Student: The target is a bacterial GNAT family acetyltransferase: MEYLETPRLILRLWKPEDIDPFHALCSDPEVMEYFPSTLSKEETIAFIERLKANQKKDGYSFMACERKDTGEFVGFVGLSYFTHPTHFSPCVEVGWRLAKKHWGHGFAPEASRAVVDYAFQSLKVSEVVAMTAVENWKSRRVMEKIGMTYNSADDFDHPKVADGHPLKRHVLYRIKPS

The starting minibinder is: GMTREEEMKAAARAALVILVALEEQNQREMEERGQPDEENASPEDKEFLDLIEALFSAAADVLGIYF

A model of the two together, with the target as the first chain:
């Protein structure tokens, strides 16, 4: 997946001009509330390089998201092949992270719905998951809006979050093709 | 005293600074040769960029930068 279009958004490959607006997002403590730390500029670049490498390896990744009406970068939305050790891995996950100025427009549900549809229709995957810290109700609401379902038996401790960290416990949402 | 894990993360952050500088230098040199983007880069430049990308990814793994 190198390009996907929704009514208001374009999902595309990362470009150098995305670094600064993505760093602004990754350094914003409100956006990063449910992640263990904000990112430096160098860490932000490393994150993008990881996503570009995943695109080459898997044929999909989290993609740069921009508004059609303004051309502004709004964040990322996409798919990831999740292989960290959990009871449900390996799997295909959907993920998003948008700059605060672009919240409240329904962009995350719009883009993530289109990505999930692409996963089912083009990649032929049998299930897509999404995960987040237990208390991240904004993201959980997006998962519900796109038709994902939650089961508390799926709760897990995220292997990349340090033991004892308040954000260690995560929830899992699932969706299968109709 | 730092733990081994903290030492490894500090080393990864230091490596990222170097990798950013190296990537920026390579981008300037490519622009000076009239090849300002990866798609039109020489085979040698493409191999170098692939190596840099792999090193960024490895450092991200050490730092626990996930998604």
């Amino acid at each position: 997946m190198e390009y996907l279009e929704t009514p208001r958004l374009i999902l595309r490959l990362w470009k150098p001009e995305d670094i600064d607006p993505f760093h602004a997002l990754c350094s914003d403590p409100e956006v990063m509330e449910y992640f263990p730390s904000t990112l430096s500029k160098e860490e932000t670049i490393a994150f993008i390089e990881r996503l570009k490498a995943n695109q080459k390896k898997d044929g999909y990744s989290f993609m740069a998201c921009e508004r059609k009406d303004t051309g502004e970068f709004v964040g990322f939305v996409g798919l990831s092949y999740f292989t960290h050790p959990t009871h449900f891995s390996p799997c295909v996950e959907v993920g998003w992270r948008l700059a605060k100025k672009h919240w409240g427009h329904g962009f995350a549900p719009e883009a993530s719905r289109a990505v999930v549809d692409y996963a089912f229709q083009s990649l032929k995957v049998s299930e897509v998951v999404a995960m987040t810290a237990v208390e991240n109700w904004k993201s959980r609401r997006v998962m519900e809006k796109i038709g994902m379902t939650y089961n508390s038996a799926d709760d897990f401790d995220h292997p990349k979050v340090a033991d004892g960290h308040p954000l260690k416990r995560h929830v899992l949402y699932r969706i299968k093709p109709s | 005293g730092m733990t081994r894990e903290e030492e490894m993360k500090a080393a990864a952050r230091a490596a990222l600074v170097i990798l950013v500088a190296l990537e920026e230098q390579n981008q300037r040199e490519m622009e000076e040769r009239g090849q300002p983007d990866e798609e039109n880069a020489s085979p040698e430049d493409k191999e170098f960029l692939d190596l840099i990308e792999a090193l960024f990814s490895a450092a991200a793994d050490v730092l626990g930068i996930y998604f």

Every structure and every effect on binding here comes from computation, not experiment.

Is there any binding benefit from E23L?

Tutor: Yes, a large predicted benefit. Glu23, on the binder's first helix, sits close to the target's Glu49, and both are negative. Leucine rests against Glu49 instead, probably replacing repulsion with useful packing. This mutant becomes the current lead.

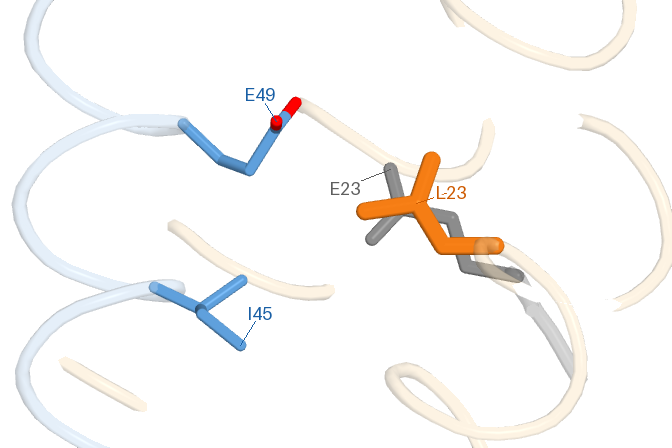
E23L beside target Ile45 and Glu49, with the old side chain gray, the new one orange and target residues blue. Here and below, any dashes link polar atoms that lie close in one sampled model; the discussion ignores those that don't recur across predictions.

Student: With D61E, is binding tightened or loosened?

Tutor: Neither, in the prediction. On the second helix, the longer glutamate keeps the salt bridge to target Arg50 and also reaches target Lys160, while binder Ser57 loses its backbone hydrogen bond to Arg50. These changes may cancel, and the lead keeps Asp61.

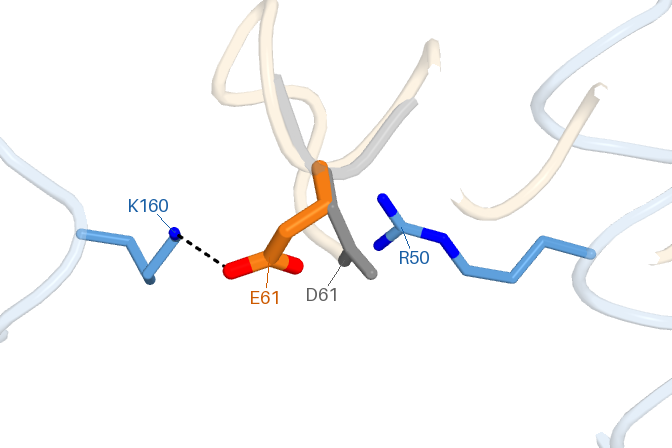
D61E with target Arg50 and Lys160.

Student: Is F56D better, worse or the same as the current lead?

Tutor: Far worse, as modelled. Phe56, on the binder's second helix, lies against target Ile45, Ala46 and Glu49. The mutant cannot be placed reliably, but aspartate plausibly gives up that nonpolar cover while bringing negative charge toward Glu49. Phe56 stays.

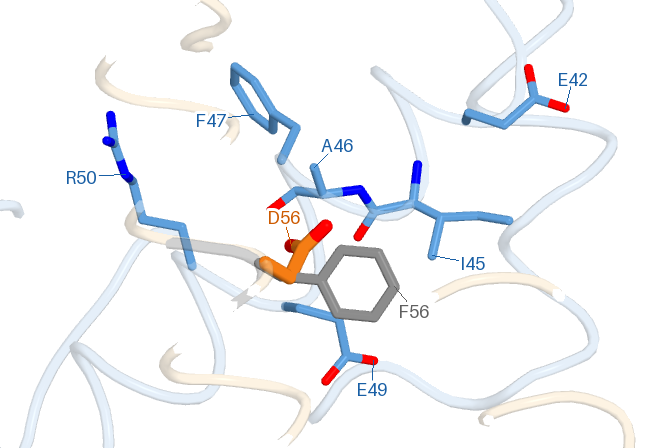
F56D overlaid on the lead's pose, near target Ile45, Ala46 and Glu49.

Student: Is the mutant combining E53D, A60R and F67V predicted to be an improvement?

Tutor: No, a big step backward, with no dependable bound structure. In the lead, Glu53 pairs with target Lys56, Ala60 grazes target Arg50, and the loop residue Phe67 nestles against target Phe47, Arg50, Leu51 and Phe62. Arginine might repel Arg50, and the shorter side chains might lose their reach, but the blame can't be divided. All are dropped.

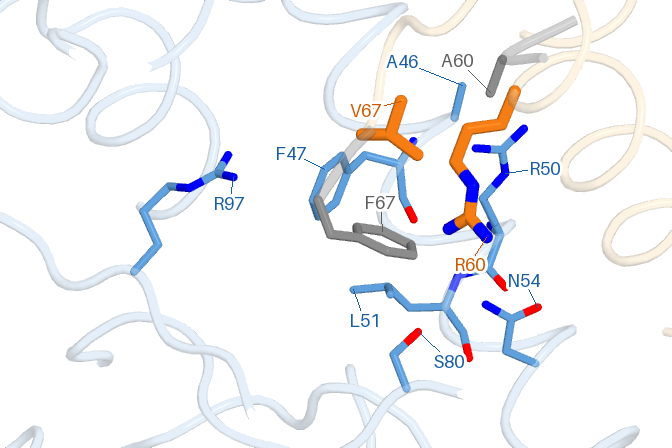
F67V and A60R overlaid on the lead's pose, near target Ala46, Phe47, Arg50 and Leu51.

Student: What does S57E do to the interaction?

Tutor: Nothing notable; it is predicted to hold. Ser57, on the binder's second helix, hydrogen-bonds to target Arg50. Glutamate offers that arginine packing and a salt bridge instead, apparently an even trade, so serine remains.

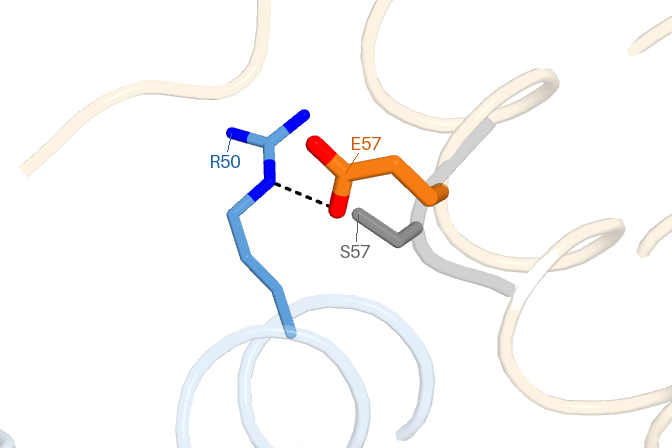
S57E beside target Arg50.

Student: Any binding benefit from V20A?

Tutor: No predicted benefit, and no harm. Val20, on the binder's first helix, leans on target Glu42 and Ile45, which alanine hardly reaches. Binder Gln27 picks up contact with target Pro16, perhaps compensating. The lead keeps valine.

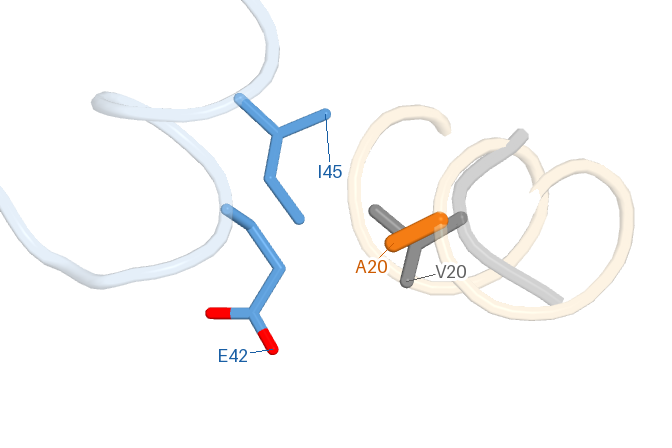
V20A with target Glu42 and Ile45.

Student: Does F56R tighten or loosen binding?

Tutor: It loosens it greatly, going by the prediction, and leaves no trustworthy pose. Arginine could in principle pair with target Glu49, yet it fares badly, as aspartate does. That suggests the patch around target Ile45 and Ala46 wants a nonpolar partner, so Phe56 stays in the lead.

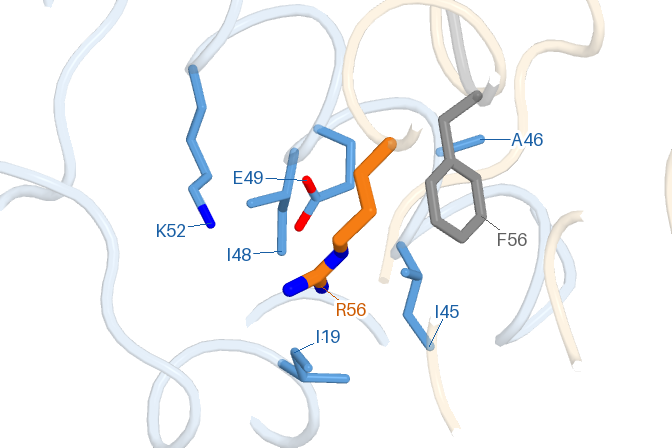
F56R overlaid on the lead's pose, near target Ile45, Ala46 and Glu49.

Student: Taken together, are R13D, L23H and Y66F better, worse or the same?

Tutor: Worse for predicted binding. On the binder's first helix, Asp13 puts a like charge by target Glu43 where arginine makes a salt bridge, and His23 only brushes target Glu49. In the binder's end loop, Phe66 loses target Phe35 but keeps Pro36, His158, Lys160 and Val161, while binder Phe67 gains target Ser80. Any of the mutations could be responsible, and none is kept.

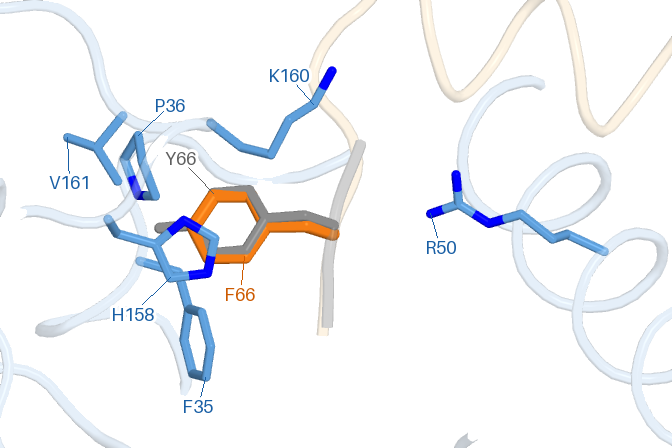
Y66F among target Phe35, Pro36, His158, Lys160 and Val161.

Student: Is E38W with F56R and S57K expected to improve on the current lead?

Tutor: No, it is a large step backward, and its placement is uncertain. The mutations remove binder Glu38, a loop residue paired with target Lys52, and put lysine where binder Ser57 meets the positive target Arg50. F56R is very damaging alone, so this says little about the other two. The lead stands.

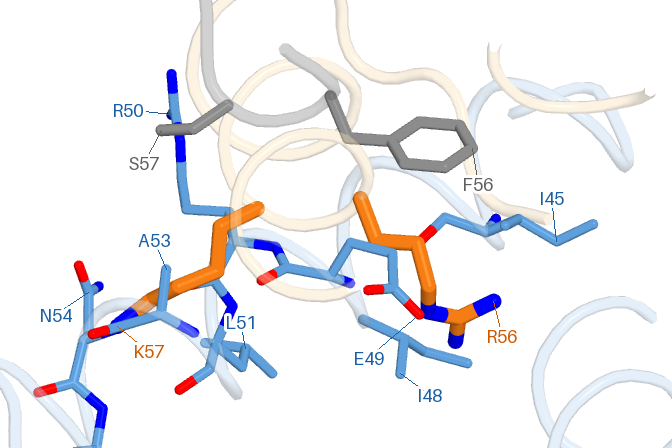
F56R and S57K overlaid on the lead's pose, near target Ile45, Glu49, Arg50 and Asn54.

Student: Say what A60L does to the interaction.

Tutor: It tightens the modelled interaction greatly. Ala60, on the binder's second helix, scarcely reaches target Arg50, whereas leucine settles against both Ala46 and Arg50 on the target helix. It probably fills a gap, since arginine's hydrocarbon stem offers a good packing surface. This is now the current lead.

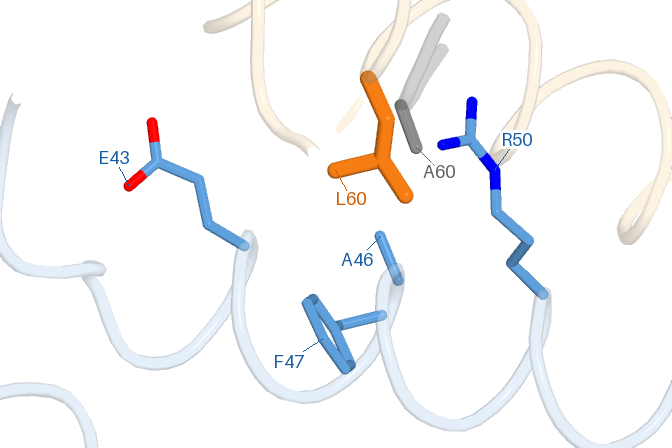
A60L with target Glu43, Ala46, Phe47 and Arg50.

Student: Does S57W bring any binding benefit?

Tutor: None; it's a predicted liability. Tryptophan lies against target Arg50 and Asn54 but gives up serine's hydrogen bonds. Since glutamate is tolerated here, the position seems to favor a polar interaction with Arg50 over bulk alone. Serine stays.

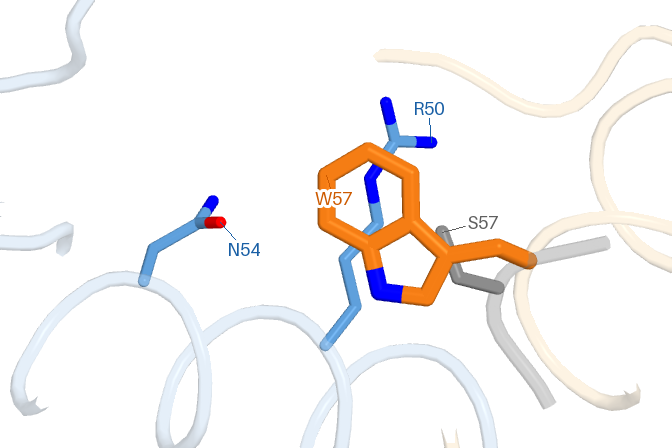
S57W beside target Arg50 and Asn54.

Student: With D61G, I65R and F67Y, is binding tightened or loosened?

Tutor: Seemingly neither, though the computed contacts shift considerably. Binder positions 57 and 61 lose their polar links to target Arg50, and binder Asp50 loses target Lys56. In the binder's end loop, Arg65 gives up target Phe47 but hydrogen-bonds to target Ser37 and pairs with target Glu43. Binder Tyr67 leaves the Phe47 patch for target residues including Met32, Phe35, Ser37 and Arg97. Gains may offset losses, and the lead is unchanged.

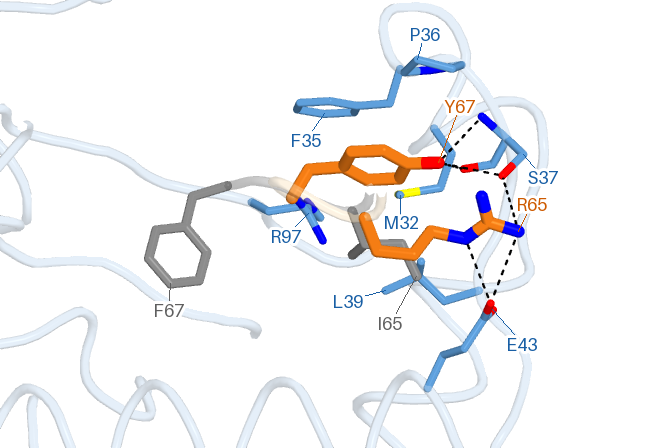
F67Y and I65R among target Met32, Phe35, Ser37, Glu43 and Arg97.

Student: Is V17I better, worse or the same?

Tutor: The same, by prediction. Either side chain on the first helix touches target Glu42, so the extra carbon seems to add little. Binder Asp50 loses its salt bridge to target Lys56 without evident cost. Valine is retained.

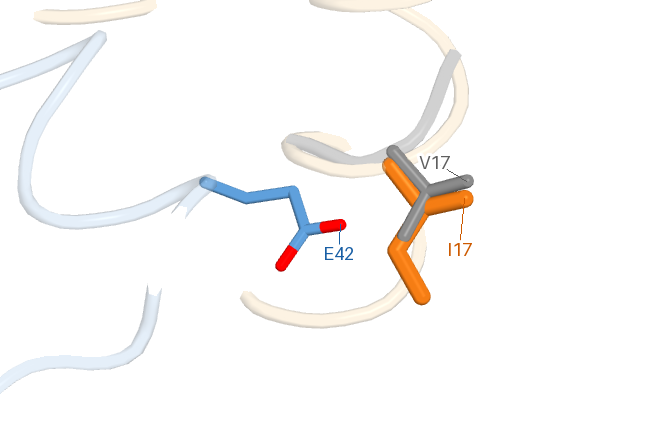
V17I beside target Glu42.

Student: Is D50V predicted to be an improvement?

Tutor: No, roughly equal. Valine on the second helix removes the salt bridge to target Lys56 and finds no lasting contact of its own. That bridge appears dispensable, though the lead keeps Asp50.

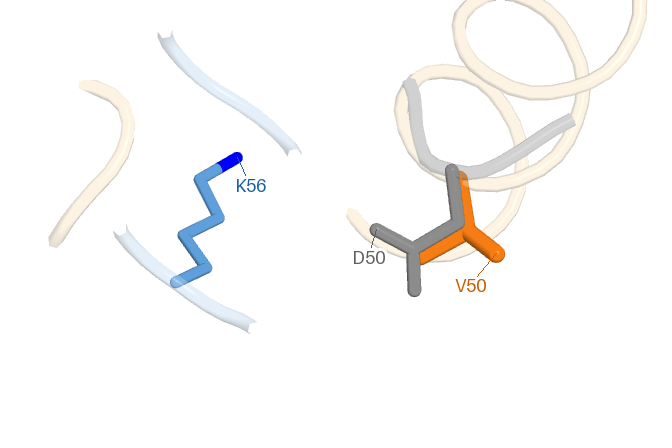
D50V with target Lys56.

Student: What does L60F do to the interaction?

Tutor: It loosens the predicted interaction. The ring touches target Ala46 and Phe47 but leaves Arg50. Binder Ile65 loses Phe47 and its backbone hydrogen bond to Arg50, and binder Phe67 also loses Arg50. Despite gains elsewhere, including a hydrogen bond from binder Tyr66 to target His170, the ring seems to crowd the end loop. Leucine stays.

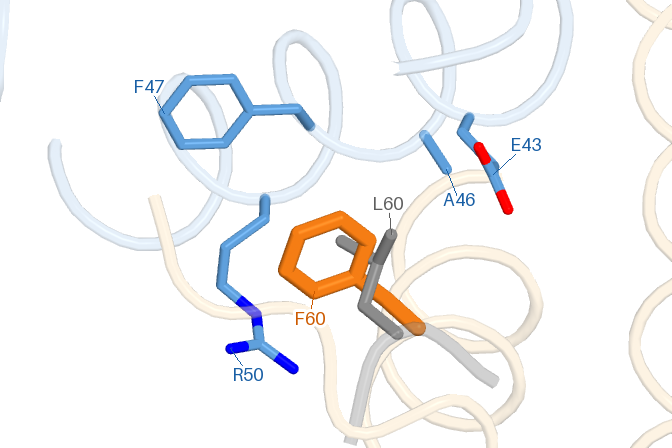
L60F with target Glu43, Ala46, Phe47 and Arg50.

Student: Any binding benefit from combining L16I, E53R and F67D?

Tutor: Yes, a predicted benefit. Ile16, on the binder's first helix, adds target Ala46 to its contacts with Glu42 and Glu43. On the second helix, Arg53 turns a like-charge encounter with target Glu49 into a salt bridge, although it gives up target Lys56 and sits near the positive target Lys52.

Binder Asp67 sheds much of the ring's packing but still touches target Phe62, pairs with target Arg50 and hydrogen-bonds to target Asn54. Binder Ser57 now rests on Arg50 without hydrogen bonding. Better charge matching may explain the gain, but no mutation can be credited alone. All three enter the current lead.

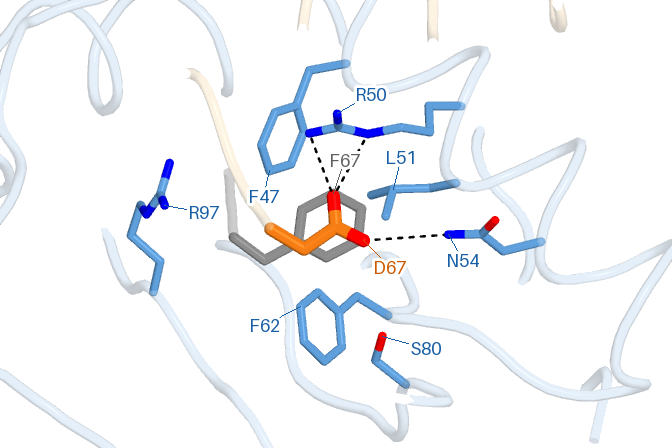
F67D among target Phe47, Arg50, Leu51, Asn54 and Phe62.

Student: Does V17L tighten or loosen binding?

Tutor: Neither, by the look of the model. Leucine meets target Glu42 just as valine and isoleucine do, so exact shape seems unimportant here. The lead keeps Val17.

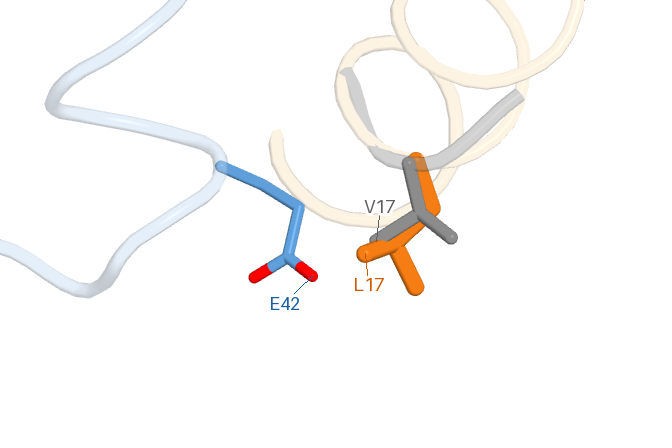
V17L beside target Glu42.

Student: Is F56M better, worse or the same as the current lead?

Tutor: About the same, as computed. Methionine preserves the packing against target Ala46 and Glu49, though binder Ile16 loses Ala46. Set beside the charged substitutions, this suggests the position needs a sizeable nonpolar side chain, with the ring optional. Phenylalanine remains.

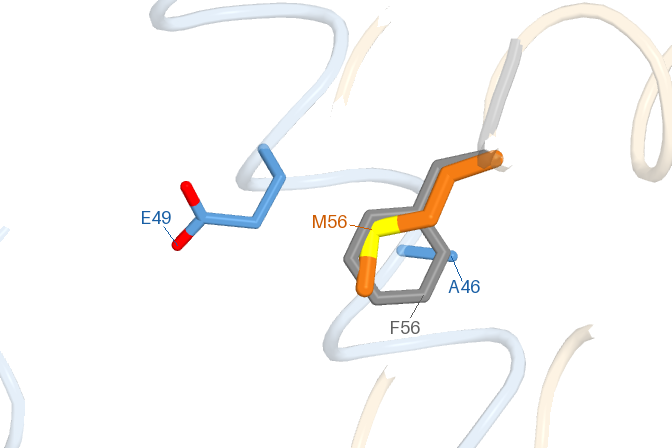
F56M with target Ala46 and Glu49.

Student: Which design is best overall?

Tutor: The one carrying L16I, E23L, E53R, A60L and F67D. It is predicted to bind far better than the start, and its interface is modelled with confidence: GMTREEEMKAAARAAIVILVALLEQNQREMEERGQPDEENASPEDKEFLDLIRALFSAALDVLGIYD

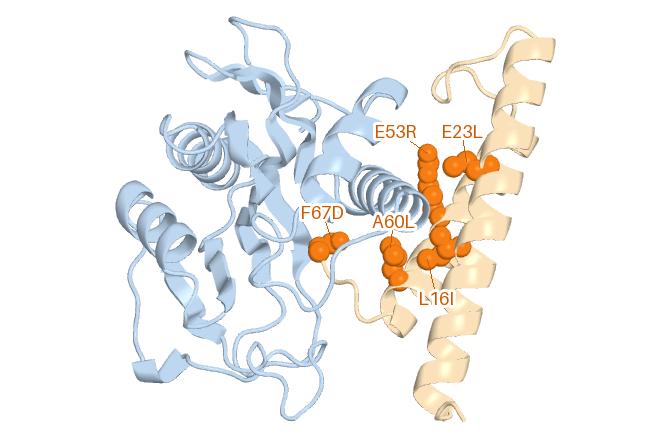
The final complex, with the target pale blue, the binder pale orange and the side chains that differ from the start as orange spheres.

Student: What does this target want from a binder?

Tutor: The predictions favor nonpolar cover along the target helix from Glu42 to Arg50. The clearest preferences on the binder are leucine at 23 against target Glu49, phenylalanine or methionine at 56, and leucine at 60, where alanine seems too small and phenylalanine too bulky.

Around that core, they favor serine or glutamate over tryptophan at binder position 57, and Ile16, Arg53 and Asp67 as a set. The binder's Ile65 and Tyr66 extend the interface onto target loops, though neither is varied alone. Positions 17, 20, 50 and 61 tolerate the substitutions tried.

They argue against an acid at 23, either charge at 56, and added bulk that costs polar contacts with target Arg50.